Interviewer: A tryptophan, beside an aspartate in an acidic loop, marks this site on a Streptomyces protein of peptidase inhibitor family I36.

The target is: MSSWTKRAATTVSGMALVAGSLLAGAPSAQAAGACASDALCIYDGSSFTGKKISSRSTNSCFSTSSYDFDWIASYKNNLPVKAIVWVPHDKYPWFREARTFPAGGFSSRIGVDGLGGEYYDQVCMGNAKPWG

The starting nanobody is: QVQLQESGGGLVQAGGSLRLSCAASGSTFGIGPMGWYRQAPGKEREFVATIGRRGTTAYADSVKGRFTISRDNAKNTVYLQMNSLKPEDTAVYYCAVKRPYSYTFTEESYYWGQGTQVTVSS

Designer: The structures and binding effects all come from computation, with nothing measured. Numbering runs sequentially along each chain, not by an antibody scheme, and swaps are always in the binder.

Interviewer: Take G to E at position 52, R to Y at 54 and K to Q at 98. G52 grazes target D70 and W71, R54 salt-bridges target D68 and D70, and K98 hydrogen-bonds to target D113's backbone. How would this mutant fare?

Designer: Likely far worse than the start, with no reliable placement. Trading a positive charge for a negative one beside two aspartates probably hurts.

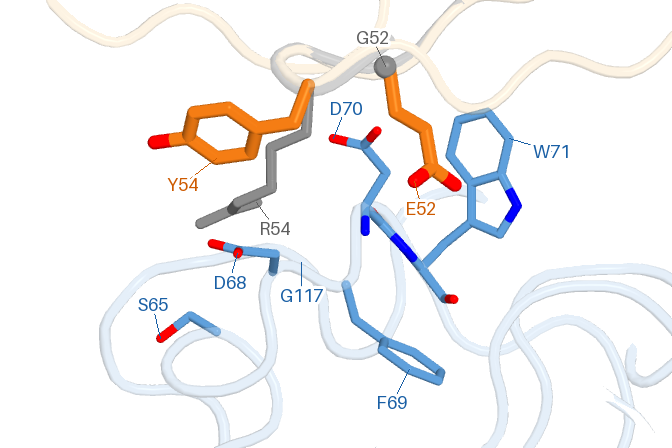
Swaps R54Y and G52E overlaid on the earlier pose near target D68, D70 and W71, with old side chains gray, new ones orange and target residues blue. In every panel, a dashed line is a polar contact in that particular model; only those that persist from model to model count as bonds in the text.

Interviewer: T56 hydrogen-bonds to target D70, and Y101 rests against target P88 and E118. Does T to N at position 56, with Y to F at 101, gain or lose affinity?

Designer: It loses much of its predicted affinity, and no clear complex emerges. Asparagine may fit D70 poorly, though neither swap is isolated.

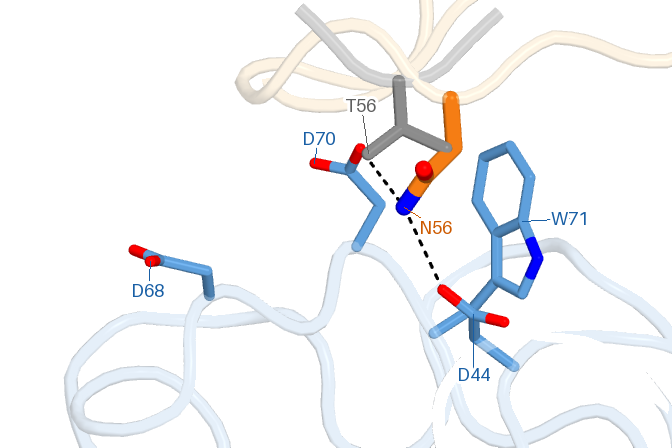
Swap T56N beside target D70 and W71.

Interviewer: P33 and G52 both lie by target W71. Is P to V at position 33, with G to S at 52, neutral?

Designer: No, it is predicted to be very detrimental, leaving the docking uncertain. Proline's rigidity or glycine's smallness may be needed here.

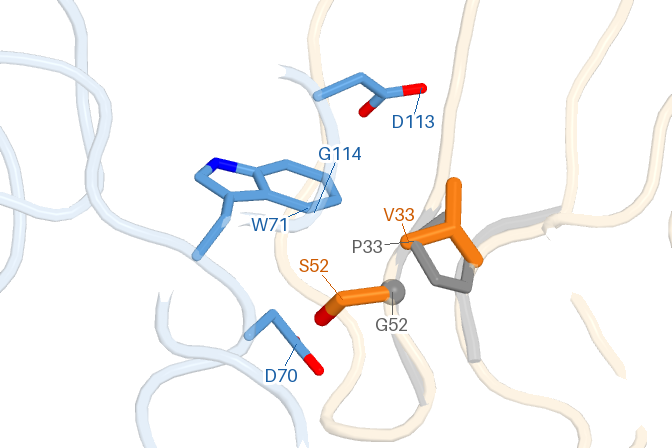
Swaps G52S and P33V overlaid on the earlier pose near target D70 and W71.

Interviewer: Consider T to M at position 56, Y to L at 103 and F to M at 105. T56 holds target D70, Y103 hydrogen-bonds to target D121, and F105 covers target G111 to D113. Is the target bound more firmly?

Designer: No, far less firmly in the prediction, with no settled arrangement. Losing threonine's hydroxyl and two aromatic rings could explain it.

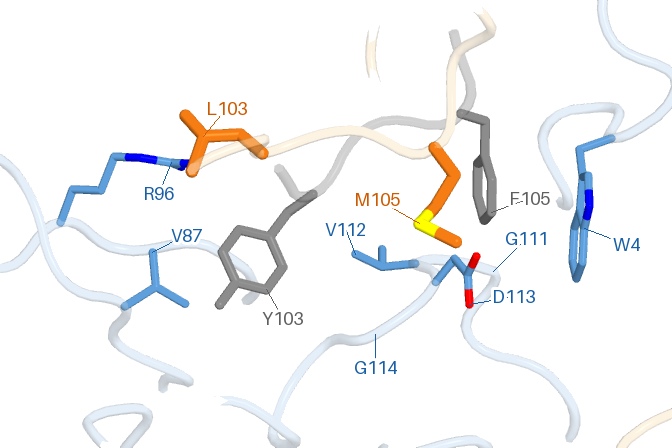
Swaps Y103L and F105M overlaid on the earlier pose near target V87, V112 and D113.

Interviewer: R53 meets target D70 through its own backbone, and F105 still covers target G111 to D113. Is R to Y at position 53, with F to Y at 105, likely harmful?

Designer: No, likely beneficial, so this becomes the incumbent, the best so far. Y53 keeps the backbone bond, Y105 hydrogen-bonds to target I110's backbone, and binder I31 gains target E118 and Y119. Those additions may help, but either swap could be responsible.

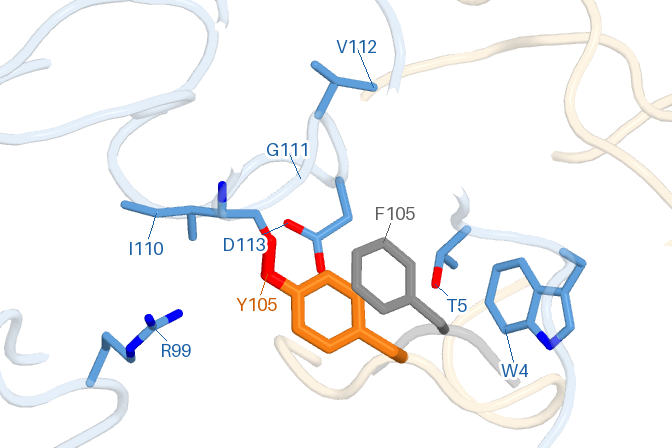
Swap F105Y beside target I110, G111 and D113.

Interviewer: Take P to D at position 33, R to M at 54 and Y to W at 110. P33 touches target W71, D113 and G114, R54 salt-bridges target D70, and Y110 touches target W4. Is this a stronger binder?

Designer: No, it is predicted to be much weaker, with no dependable fit. Shifting charge toward negative probably suits this acidic surface badly.

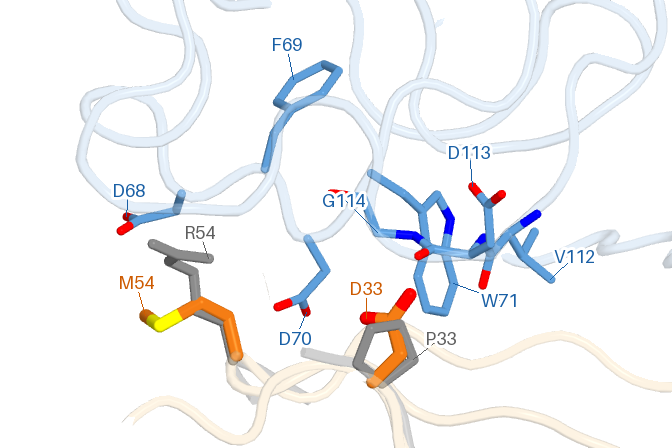
Swaps R54M and P33D overlaid on the earlier pose near target D70, W71 and D113.

Interviewer: From those same contacts, how would R to S at position 54, with Y to M at 110, fare?

Designer: Likely far worse than the incumbent, and its placement is unresolved. Serine cannot replace arginine's salt bridge or reach, which may be the main cost.

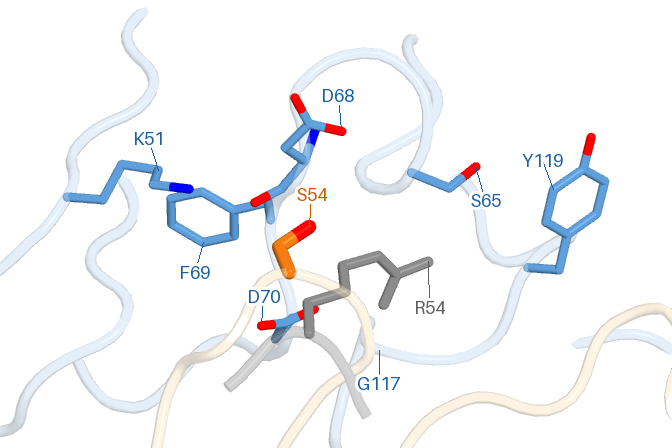
Swap R54S beside target D68, F69 and D70.

Interviewer: K98 bonds to target D113's backbone, and T106 brushes target W4. Does K to R at position 98, with T to N at 106, gain or lose affinity?

Designer: It gains predicted affinity, and both swaps carry forward. R98 keeps the bond, N106 has no lasting contact, and binder Y103 now hydrogen-bonds to target R96. The benefit may come indirectly, through the shape of the binder's CDR3 loop.

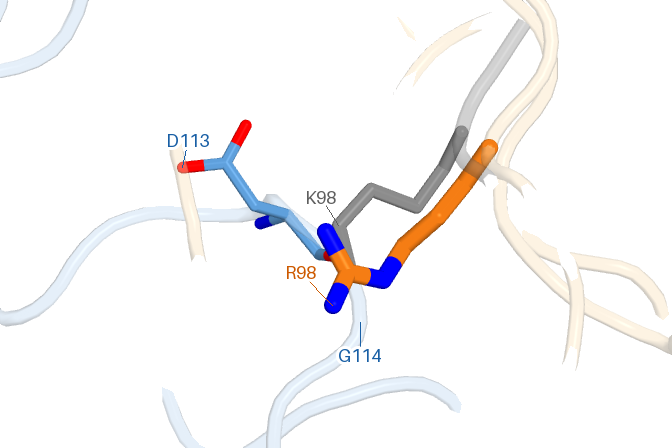
Swap K98R beside target D113 and G114.

Interviewer: With Y53's backbone on target D70 and Y103 on target R96, is Y to F at position 53, plus Y to E at 103, neutral?

Designer: No, it is modelled as very detrimental. F53 keeps its bond, but the binder shifts. E103 hydrogen-bonds to target H89 yet sits near target D90, where like charges probably repel.

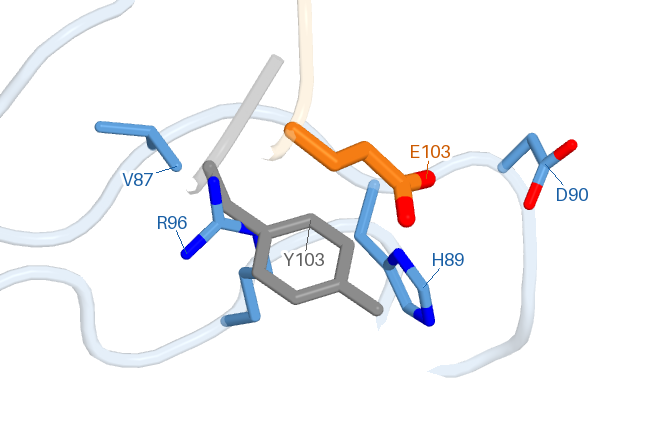
Swap Y103E beside target H89, D90 and R96.

Interviewer: G32 skims target E118, while T56 bonds to target D70 through side chain and backbone. Does G to A at position 32, with T to L at 56, hold the target more firmly?

Designer: No, the expected hold is far weaker. L56 reaches target D44 but loses the side-chain bond to D70, and binder P33 leaves target D113 and G114. Extra bulk seems a poor substitute for the hydroxyl.

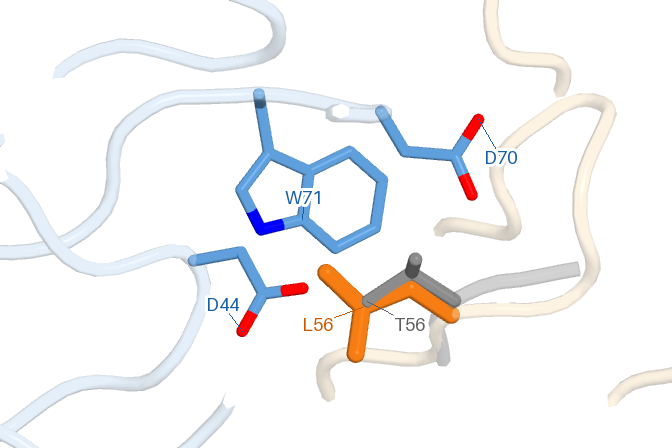
Swap T56L beside target D44, D70 and W71.

Interviewer: G52 lies close to target D70 and W71, and Y101 leans on target P88. Is G to A at position 52, with Y to M at 101, likely harmful?

Designer: Yes, likely very harmful, with no convincing complex. Every mutant replacing G52 fares badly, suggesting little room there, though each carries other swaps.

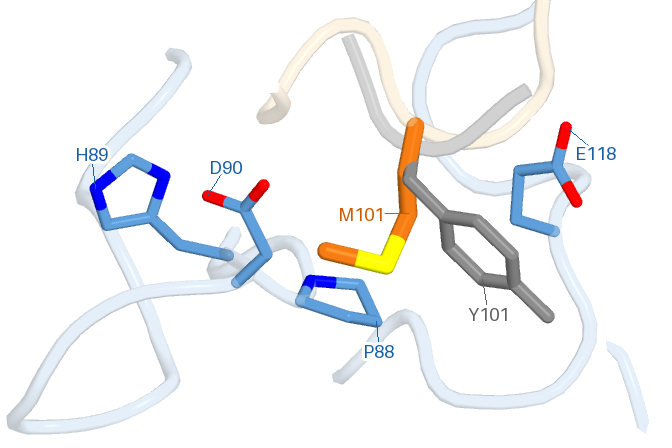
Swap Y101M overlaid on the earlier pose near target P88 and E118.

Interviewer: P33 spans target W71, D113 and G114, and Y110 now hydrogen-bonds to that D113. Does P to A at position 33, with Y to D at 110, make a stronger binder?

Designer: No, a much weaker one by prediction. The binder shifts, A33 only grazes W71, and D110 has no stable contact. Lost packing and repulsion from D113 are both plausible causes.

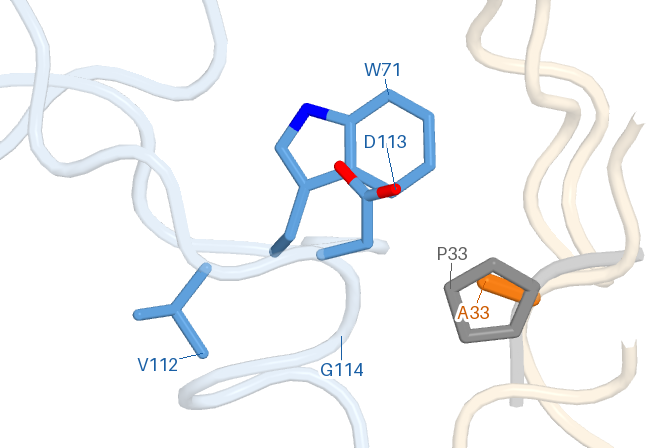
Swap P33A beside target W71, D113 and G114.

Interviewer: Take T to I at position 57, Y to R at 101 and Y to I at 110. T57 brushes target W71, Y101 meets target P88, and Y110 holds target D113. How would that fare?

Designer: Likely worse. R101 salt-bridges target D121, but the binder moves, I110 loses D113 and binder Y103 loses target R96. Those losses apparently outweigh the new bridge.

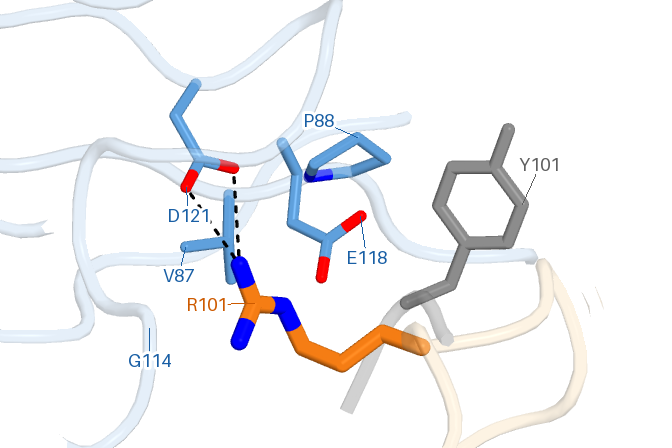
Swap Y101R beside target V87, E118 and D121.

Interviewer: Consider P to V at position 33, I to L at 51 and Y to E at 105. P33 spans target W71, D113 and G114, I51 skims that W71, and Y105 lies against target A98, D113 and L115. Is affinity gained or lost?

Designer: Predicted affinity drops sharply. In a shifted complex, V33 keeps only W71 and E105 hardly reaches the target. An acid probably cannot replace a ring beside D113.

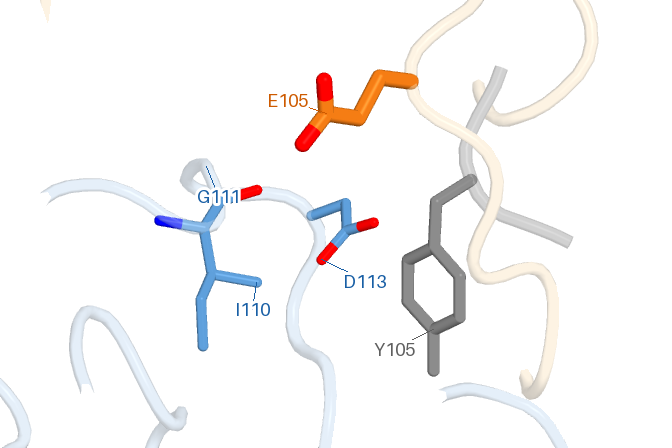
Swap Y105E near target I110, G111 and D113, with the old binder overlaid on the new pose.

Interviewer: T50 touches target W71 and V112, and A58 touches that V112 too. Is T to N at position 50, with A to L at 58, neutral?

Designer: No, it is computed to be very detrimental. Both new residues touch W71 but not V112, and binder P33 loses target D113 and G114. Larger side chains may pry this patch apart.

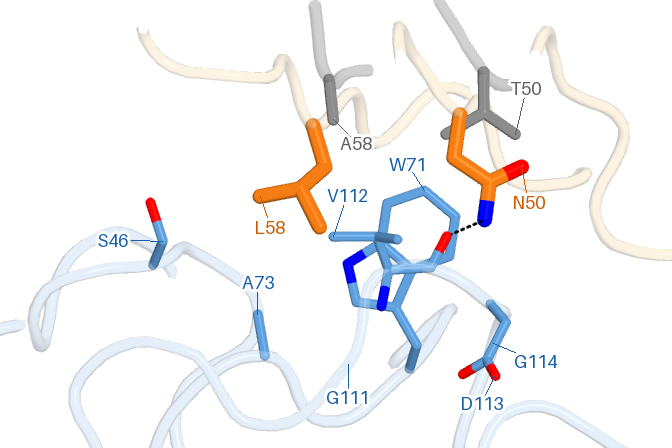
Swaps T50N and A58L beside target W71 and V112.

Interviewer: Y53's backbone bonds to target D70, and Y101 rests on target P88. Does Y to K at position 53, with Y to W at 101, bind more firmly?

Designer: No, less firmly in the model. K53 adds a salt bridge to target E118 and W101 keeps P88, but binder I31, P33 and Y103 each lose a contact, which may cancel the gain.

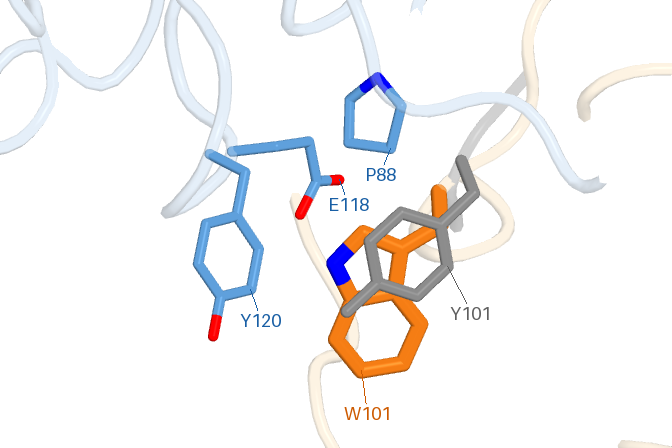
Swap Y101W beside target P88 and E118.

Interviewer: Take F to W at position 29, G to S at 30 and T to Y at 104. Only G30 even grazes the target, at E118. Is this likely harmful?

Designer: No, likely beneficial, and it becomes the incumbent. None of the new residues makes lasting contact. Binder Y103 now bonds to target R96 through its backbone instead, and binder Y105 gains target G114. The contacts don't clearly explain the improvement.

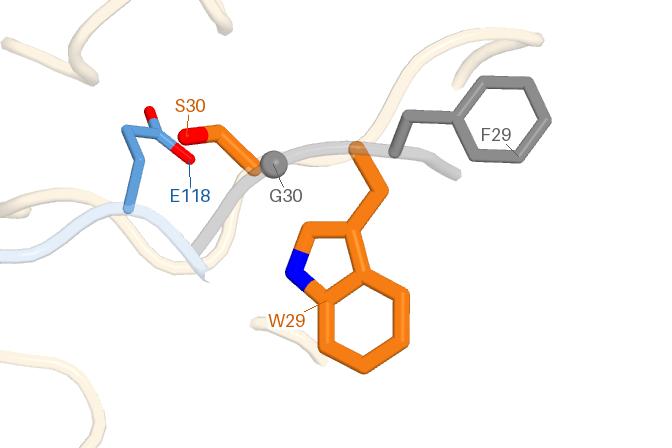
Swaps F29W and G30S with target E118.

Interviewer: S30 has no stable contact, while Y110 hydrogen-bonds to target D113. Does S to L at position 30, with Y to F at 110, make a stronger binder?

Designer: No, it is predicted to be weaker. F110 still touches D113 but cannot hydrogen-bond, suggesting the hydroxyl matters, though binder I31 also loses target E118.

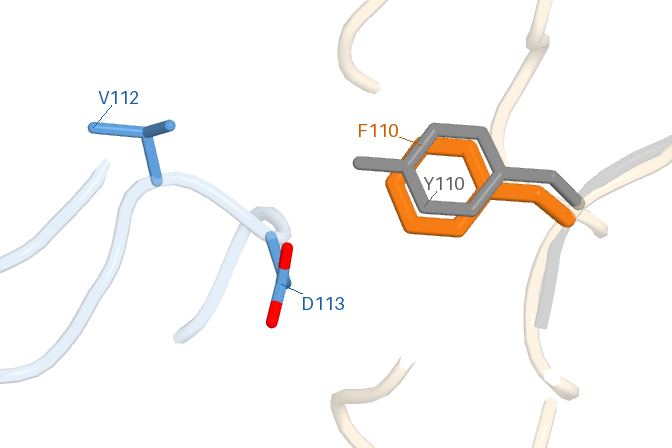
Swap Y110F beside target V112 and D113.

Interviewer: Which design is best overall?

Designer: The incumbent, predicted to bind far better than the start. It carries W29, S30, Y53, R98, Y104, Y105 and N106.

Its sequence is: QVQLQESGGGLVQAGGSLRLSCAASGSTWSIGPMGWYRQAPGKEREFVATIGYRGTTAYADSVKGRFTISRDNAKNTVYLQMNSLKPEDTAVYYCAVRRPYSYYYNEESYYWGQGTQVTVSS

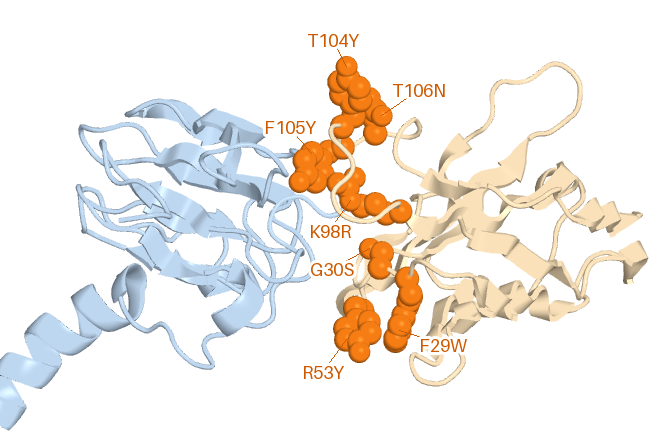
The whole final complex, target pale blue and binder pale orange, with side chains that differ from the start as orange spheres.

Interviewer: What does this target want from a binder?

Designer: The predictions favor surrounding target D70 with backbone bonds from binder positions 53 to 56, an arginine at 54 and a threonine at 56, with glycine at 52. Around target W71 and V112, they favor the binder's compact P33, T50 and A58. Target D113 is held by binder R98 and tyrosines at 105 and 110, while binder Y103 meets target R96 and binder I31 meets target E118 and Y119.

Because the swaps come in groups, each preference is an inference. Still, the predictions argue against adding acids near this acidic site, enlarging the compact residues or giving up the CDR3 tyrosines, even for a new salt bridge.